The target is a helix-turn-helix protein from Streptosporangiaceae, or possibly one domain of it: MPPTIRLRDGADERLKKAFALDTDTALANHIGVDQGHYSRILNGRTSPGPSFQARLLIAAEKLGIDFYDLFEVVPDPDLQDT

The starting antibody Fv, with each chain numbered sequentially: VH: QVHLVQSGAEVKKPGASVKVSCKASGYIFVGSSIHWVRQAPGQRLEWMGWIFMNIPLARYSQKFQDRVTITRDTSASTAYMELSSLRSEDTAVYYCALNSGISGSRALSIWGQGTMVTVSS VL: DIVMTQSPDSLAVSLGERATINCKSSQNLINPFIGRSKLAWYQQKPGQPPKLLFYWASTRESGVPDRFSGSGSGTDFTLTISSLQAEDVAVYYCHQYFSAPQTFGGGTKVEIK

Every structure and binding outcome here is a computer prediction, and none has been measured.

Would heavy Pro56Tyr/light Lys38Tyr be a gain or a loss for binding? Heavy Pro56 rests on target Pro50, while light Lys38 hydrogen-bonds to the backbone of target Gly64 and forms salt bridges with Asp66 and Asp69. A large predicted loss. The variant has no reliable pose, perhaps because tyrosine cannot supply a positive charge to the two aspartates. The starting design remains the baseline.

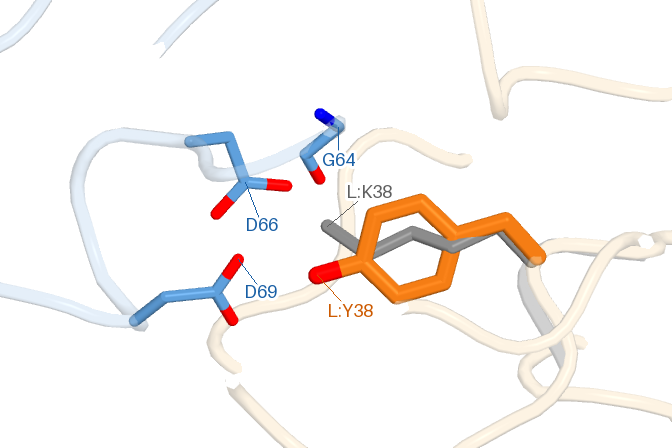
Light Lys38Tyr laid onto the earlier pose, with the old side chain in gray, the new one in orange, and target Gly64, Asp66 and Asp69 in blue. Dashes in these pictures mark polar contacts in a single prediction; the description keeps to bonds found in a majority of the models.

Does heavy Gly31Asn/Leu57Ala push affinity up or down? Heavy Gly31 grazes target Phe67, and heavy Leu57 lies against the target's own Leu57 and Ile58. Down, by prediction. No clear binding arrangement emerges. Alanine may be too short to cover that hydrophobic pair, although the asparagine could also contribute.

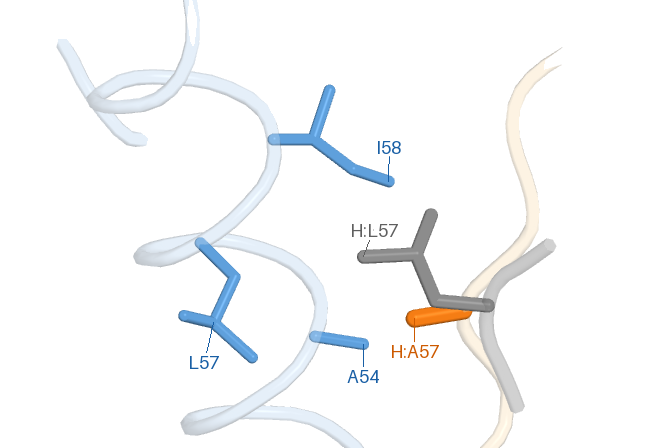
Heavy Leu57Ala beside target Ala54, Leu57 and Ile58.

Is the light Asn31Phe/Phe33Leu variant likely to gain or lose affinity? Light Asn31 hydrogen-bonds to the backbone of target Gly64, and light Phe33 nestles among target Ala11, Arg14, Leu15, Ile65, Asp69 and Leu70. It is predicted to lose a great deal. Its contacts are uncertain, but a phenylalanine side chain cannot make asparagine's hydrogen bond, and leucine may fill the neighboring patch less well.

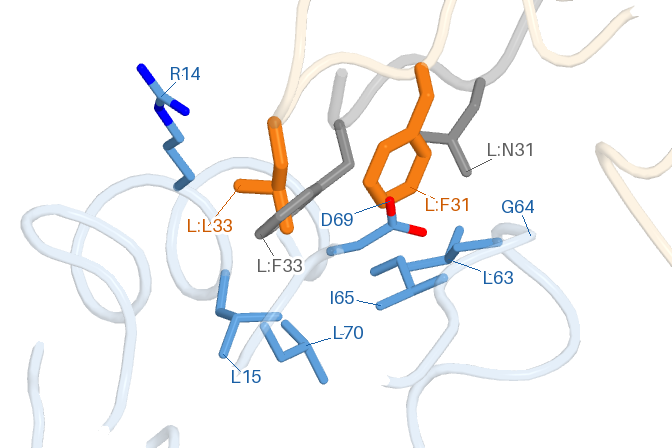
Light Asn31Phe/Phe33Leu near target Arg14, Leu15, Gly64, Ile65 and Asp69.

Would heavy Pro56Gly/Ile102Leu be a gain or a loss? The proline contacts target Pro50, and the isoleucine only brushes target Tyr68. Neither one, in the model, so the baseline stays. Neither new residue holds a steady contact. Heavy Ile55 trades target Phe67 for Pro50, and heavy Leu57 loses target Leu57. The proline seems dispensable, possibly because its neighbor covers for it.

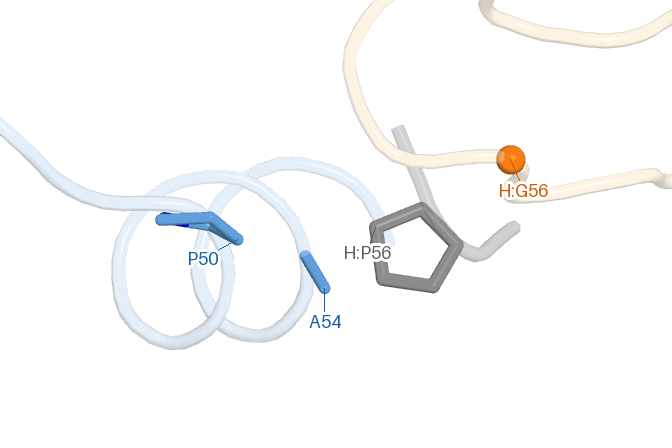
Heavy Pro56Gly with target Pro50 and Ala54.

Which way do you think heavy Leu57Glu/light Phe33Ile/light Lys38Arg moves affinity? The original residues meet, respectively, target Leu57 and Ile58, the patch around target Leu15, and target Gly64, Asp66 and Asp69. Far down, the prediction says. The complex cannot be placed with confidence. Arginine keeps lysine's charge but changes its geometry, isoleucine removes a ring, and glutamate brings charge to a greasy surface. Any of these could matter.

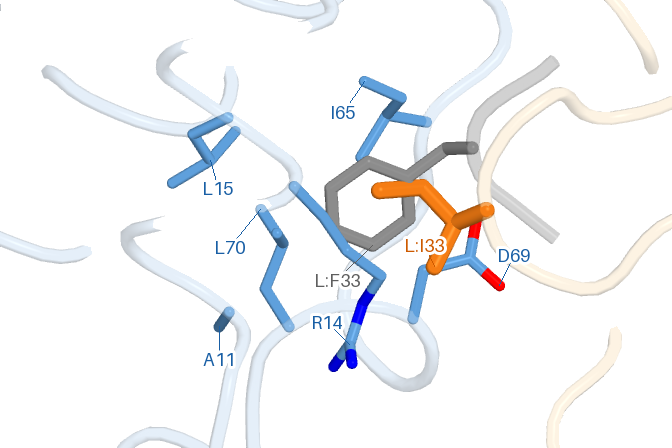
Light Phe33Ile among target Ala11, Arg14, Leu15, Ile65, Asp69 and Leu70.

Is heavy Ile55Phe/heavy Gly101Ser/light Lys38Asp likely to gain or lose affinity? Heavy Ile55 fits against target Gln53, Ala54 and Phe67, heavy Gly101 skims target Tyr68, and light Lys38 pairs with the two target aspartates. A large loss is expected. There is no dependable pose to inspect, but aspartate would plausibly repel target Asp66 and Asp69, and phenylalanine may crowd the isoleucine's site.

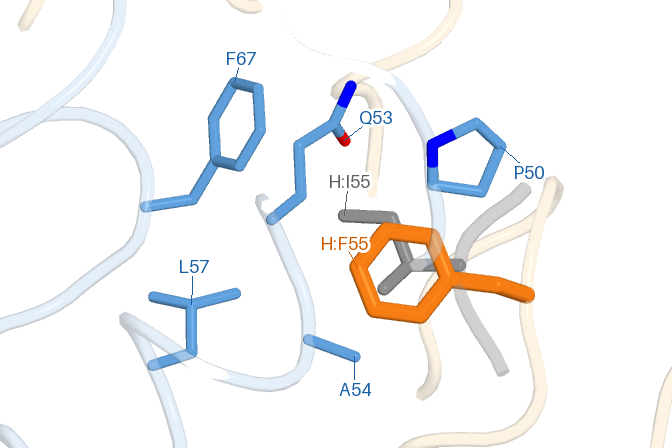
Heavy Ile55Phe near target Gln53, Ala54, Leu57 and Phe67.

Would heavy Pro56Ile/Arg59Asn help or hurt binding? The proline sits on target Pro50, and the arginine makes a salt bridge with target Glu61. A predicted loss. The binding geometry becomes uncertain. Since heavy position 56 tolerates glycine, the missing positive charge is a reasonable suspect, though a branched isoleucine may bring trouble of its own.

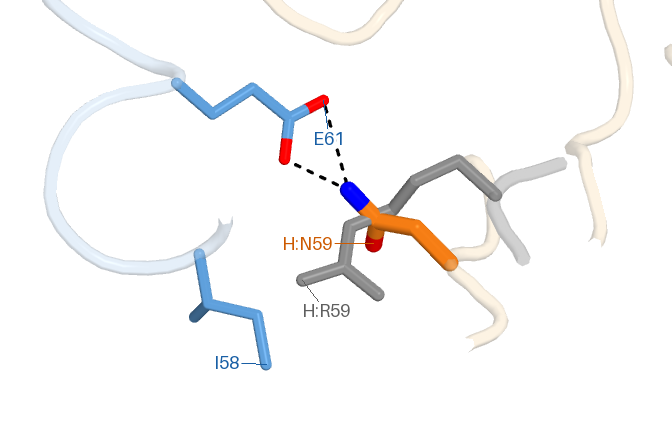
Heavy Arg59Asn beside target Ile58 and Glu61.

Does heavy Tyr27Glu/Ser105Pro send affinity up or down? The tyrosine has no lasting target contact, and the serine lies at the fringe of target Asp66 and Tyr68. Neither direction, it seems from the model. The proline settles against both of those residues, while the glutamate stays out of contact. Closer packing evidently need not improve a design, and neither mutation is kept.

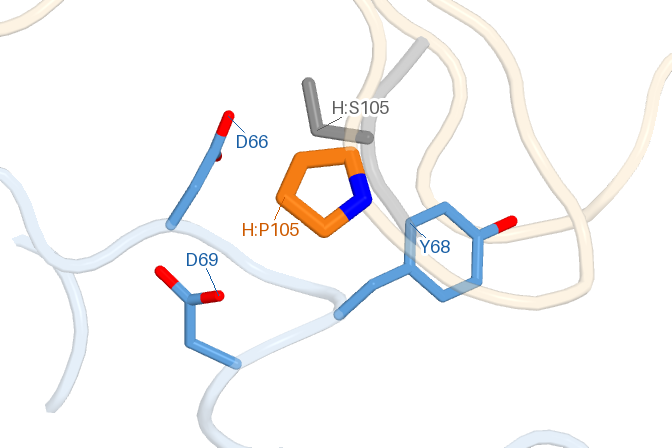
Heavy Ser105Pro with target Asp66, Tyr68 and Asp69.

How would you assess heavy Ile55Glu/light Phe98Lys? The isoleucine contacts target Gln53, Ala54 and Phe67, and the phenylalanine leans on target Leu63. It is predicted to lose affinity. No trustworthy pose results. Both mutations put charges where hydrophobic side chains sat, and shedding water around those charges is probably costly.

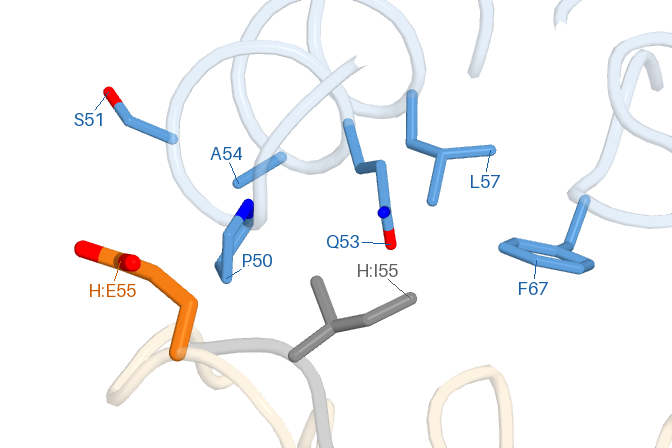
Heavy Ile55Glu near target Pro50, Gln53, Ala54 and Phe67.

Would heavy Gly31Leu alone be a gain or a loss, given that the glycine scarcely reaches target Phe67? Neither one, by prediction. The leucine meets target Pro3 and Val73 and makes a backbone hydrogen bond to target Tyr68. Meanwhile heavy Val30 gives up its own bond to Tyr68 and its contact with target Ile5. The changes appear to cancel, and the baseline stands.

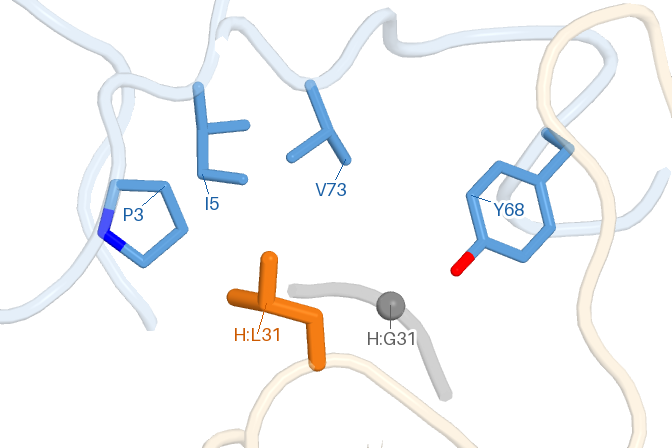
Heavy Gly31Leu with target Pro3, Ile5, Tyr68 and Val73, the old binder laid onto the new pose.

Does heavy Gly31Val/heavy Ser105Tyr/light Lys38Tyr raise or lower affinity? The glycine grazes target Phe67, the serine brushes target Asp66 and Tyr68, and the lysine engages target Gly64, Asp66 and Asp69. Predicted affinity goes down. The new contacts cannot be read reliably. Every variant replacing light Lys38 has fared worse, which suggests that it matters, although it never changes alone.

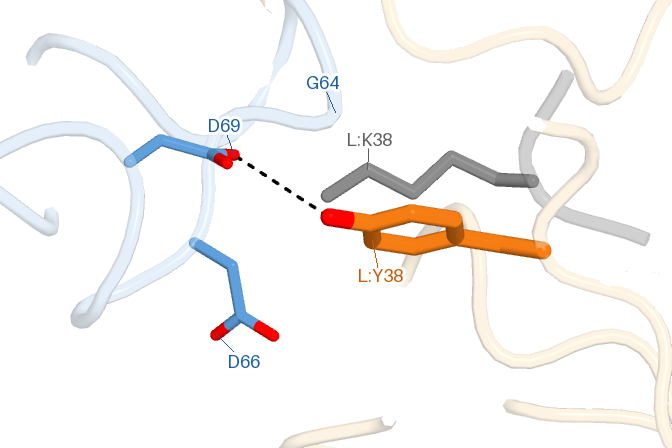
Light Lys38Tyr beside target Gly64, Asp66 and Asp69.

Is light Ile34Phe/Tyr97Arg likely to gain or lose affinity? The isoleucine touches target Asp69, and the tyrosine has no steady partner on the target. Likely to gain, the model says, and this becomes the baseline. Light Phe34 keeps the Asp69 contact, and light Arg97 forms a salt bridge with target Asp66. A broader side chain and extra positive charge could both suit this acidic stretch, and the round does not separate them.

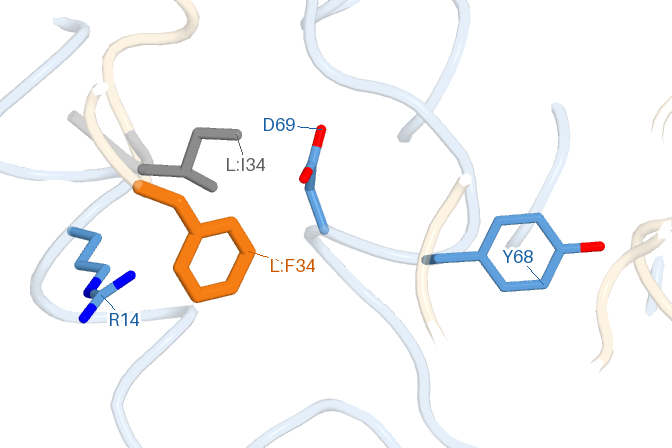
Light Ile34Phe near target Arg14, Tyr68 and Asp69.

Would heavy Gly101Pro be a gain or a loss? In this baseline, the glycine makes a backbone hydrogen bond to target Tyr68. A predicted gain, and it is carried forward. The proline only brushes Tyr68, light Asn31 gains packing against target Gly64, and light Arg97 loses its salt bridge. These contacts do not readily explain the improvement. Proline restricts the backbone, so it may hold the third heavy-chain binding loop in a useful shape.

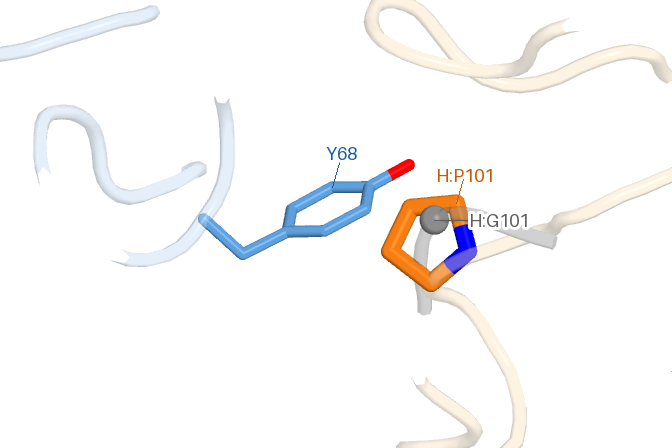
Heavy Gly101Pro beside target Tyr68.

Do you expect heavy Gly31Trp/light Asn31Tyr/light Phe34Lys to push affinity up or down? The glycine skims target Phe67 and Tyr68, the asparagine hydrogen-bonds to target Gly64 and Asp69, and the phenylalanine rests on Asp69. Sharply down, as computed. No convincing pose is found. Two bulky rings may crowd the interface, with tyrosine also disrupting asparagine's bonds, and lysine may pack less well than phenylalanine.

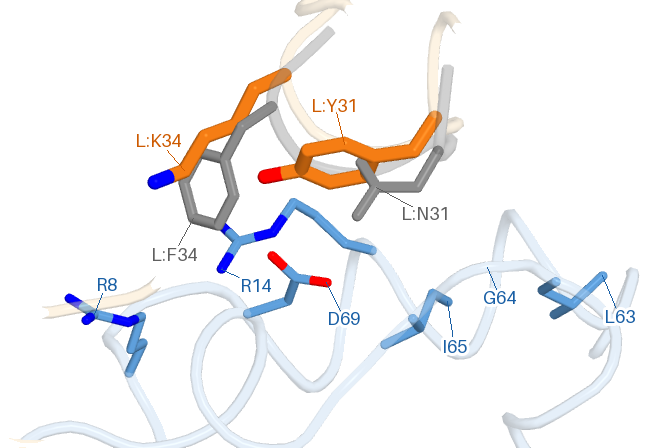
Light Asn31Tyr/Phe34Lys near target Arg14, Leu63, Gly64, Ile65 and Asp69.

Should heavy Ile55Val/heavy Ser100Tyr/light Phe98Leu gain or lose affinity? The isoleucine meets target Gln53, Ala54 and Phe67, the serine just reaches target Tyr68, and the phenylalanine covers target Leu63 and Gly64. It is predicted to lose heavily. Valine contacts target Pro50 and Ala54, tyrosine finds no stable partner, and leucine only grazes Gly64. Light Asn31 and Pro32 also lose packing along target residues 63 to 65. The smaller hydrophobic side chains probably loosen the fit, and neither the returning light Arg97 salt bridge nor added contact between heavy Arg59 and target Glu61 compensates.

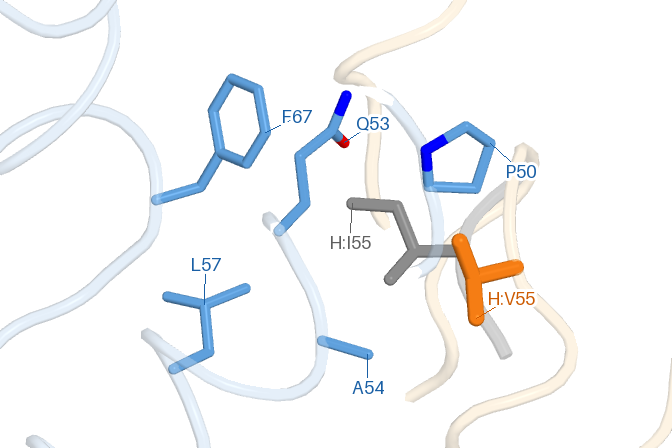
Heavy Ile55Val among target Pro50, Gln53, Ala54, Leu57 and Phe67.

Would heavy Phe29Val/heavy Arg106His/light Phe33Glu be a gain or a loss? Neither heavy-chain residue holds a steady target contact, while light Phe33 occupies the patch formed by target Ala11, Arg14, Leu15, Ile65, Asp69 and Leu70. A predicted gain, and all three mutations join the baseline. Heavy Val29 lightly touches target Pro3 and Val73, and heavy His106 lies against target Tyr68. Light Glu33 sits by target Lys17 and Ala18, where the nearby positive charge may suit it.

The surrounding loop adjusts too. Light Phe34 reaches target Arg14, and light Asn31 exchanges target Gly64 and Asp69 for a hydrogen bond to the backbone of Leu63 and contact with Ile65. Losing one ring may be affordable because its neighbor can take over, but no single mutation can claim the gain.

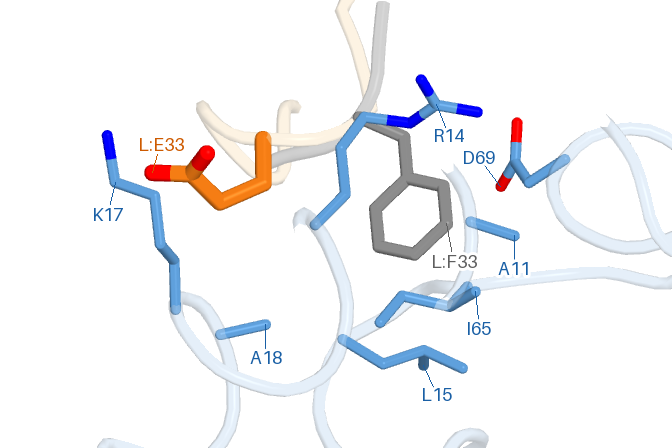
Light Phe33Glu with target Arg14, Leu15, Lys17, Ala18 and Ile65.

Does heavy Phe52Asn/heavy Ile55Glu/light Asn31Tyr move affinity up or down? The phenylalanine contacts target Leu57 and Phe67, the isoleucine meets target Gln53, Ala54 and Phe67, and the asparagine holds target Leu63 and Ile65. Far down, in the prediction. The pose is unresolved. Making two hydrophobic partners of target Phe67 polar plausibly undermines that patch, and the tyrosine may add to the damage.

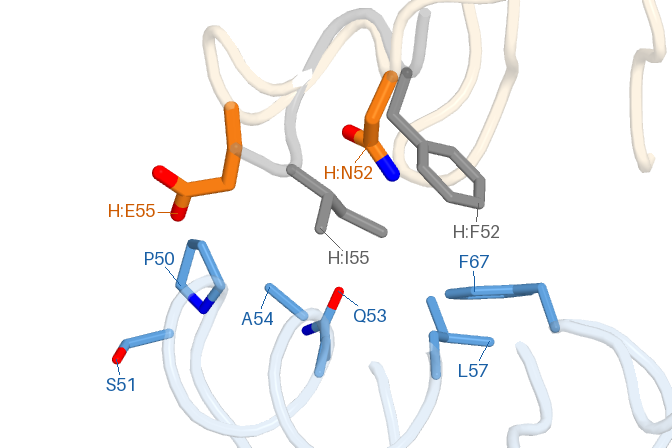
Heavy Phe52Asn/Ile55Glu laid onto the earlier pose, near target Gln53, Ala54, Leu57 and Phe67.

Is heavy Phe52Leu/heavy Arg59His/light Asn31Tyr likely to gain or lose affinity? The phenylalanine lies on target Leu57 and Phe67, the arginine pairs with target Glu61, and the asparagine bonds to the backbone of target Leu63. A large loss is predicted. With no firm pose, the cause is open. Leucine offers less surface, histidine is shorter than arginine and mostly uncharged, and an aromatic residue at light position 31 again accompanies a steep decline.

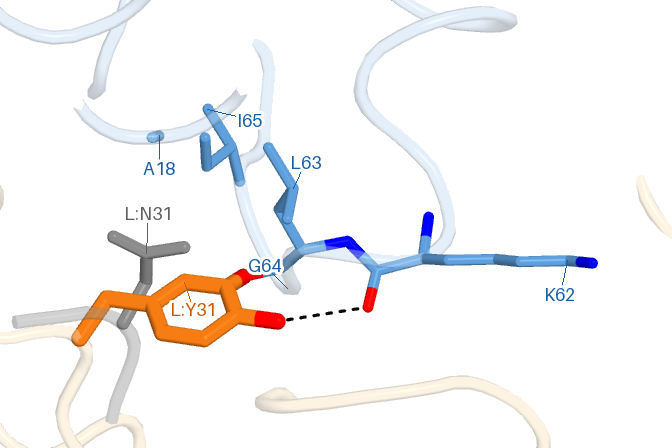
Light Asn31Tyr beside target Ala18, Lys62, Leu63, Gly64 and Ile65.

The best design overall carries heavy Phe29Val/Gly101Pro/Arg106His and light Phe33Glu/Ile34Phe/Tyr97Arg. It is predicted to bind far better than the start, with moderate confidence in the modelled interface.

Its sequence: VH: QVHLVQSGAEVKKPGASVKVSCKASGYIVVGSSIHWVRQAPGQRLEWMGWIFMNIPLARYSQKFQDRVTITRDTSASTAYMELSSLRSEDTAVYYCALNSPISGSHALSIWGQGTMVTVSS VL: DIVMTQSPDSLAVSLGERATINCKSSQNLINPEFGRSKLAWYQQKPGQPPKLLFYWASTRESGVPDRFSGSGSGTDFTLTISSLQAEDVAVYYCHQRFSAPQTFGGGTKVEIK

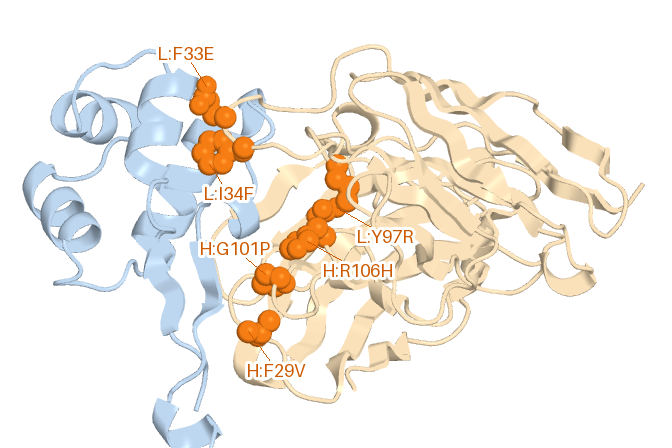
The whole final complex, with the target in pale blue, the binder in pale orange and the side chains that differ from the start as orange spheres.

Against this target, the predictions favor hydrophobic cover for target Ala54, Leu57, Ile58 and Phe67, supplied by heavy Phe52, Ile55 and Leu57. They also favor aromatic rings on the light chain, with Phe98 over target Leu63 and Gly64, and Phe34 against target Arg14, Leu15, Ile65, Asp69 and Leu70. With that second patch covered, light position 33 can carry a glutamate near target Lys17.

Around this packing, the favored design keeps positive charges opposite the target's acids: light Lys38 at Asp66 and Asp69, and heavy Arg59 at Glu61. A small hydrogen-bonding side chain, light Asn31, meets the target backbone. Heavy Pro101, which ends up against target Phe67, is the only improvement isolated as a single mutation. Nearby, heavy His106 and light Trp56 contact target Tyr68, while heavy Val30 and Ile102 reach target Ile5 and Val73, respectively.

The predictions argue against shrinking or charging the hydrophobic residues at heavy 52, 55 and 57 or light 98, replacing light Lys38 or heavy Arg59, and putting a bulky ring at light 31. These cautions come from combined mutations, so each is an inference about its position. Extra contacts at the rim, such as those from heavy Leu31 or Pro105, bring no predicted benefit in the variants tried.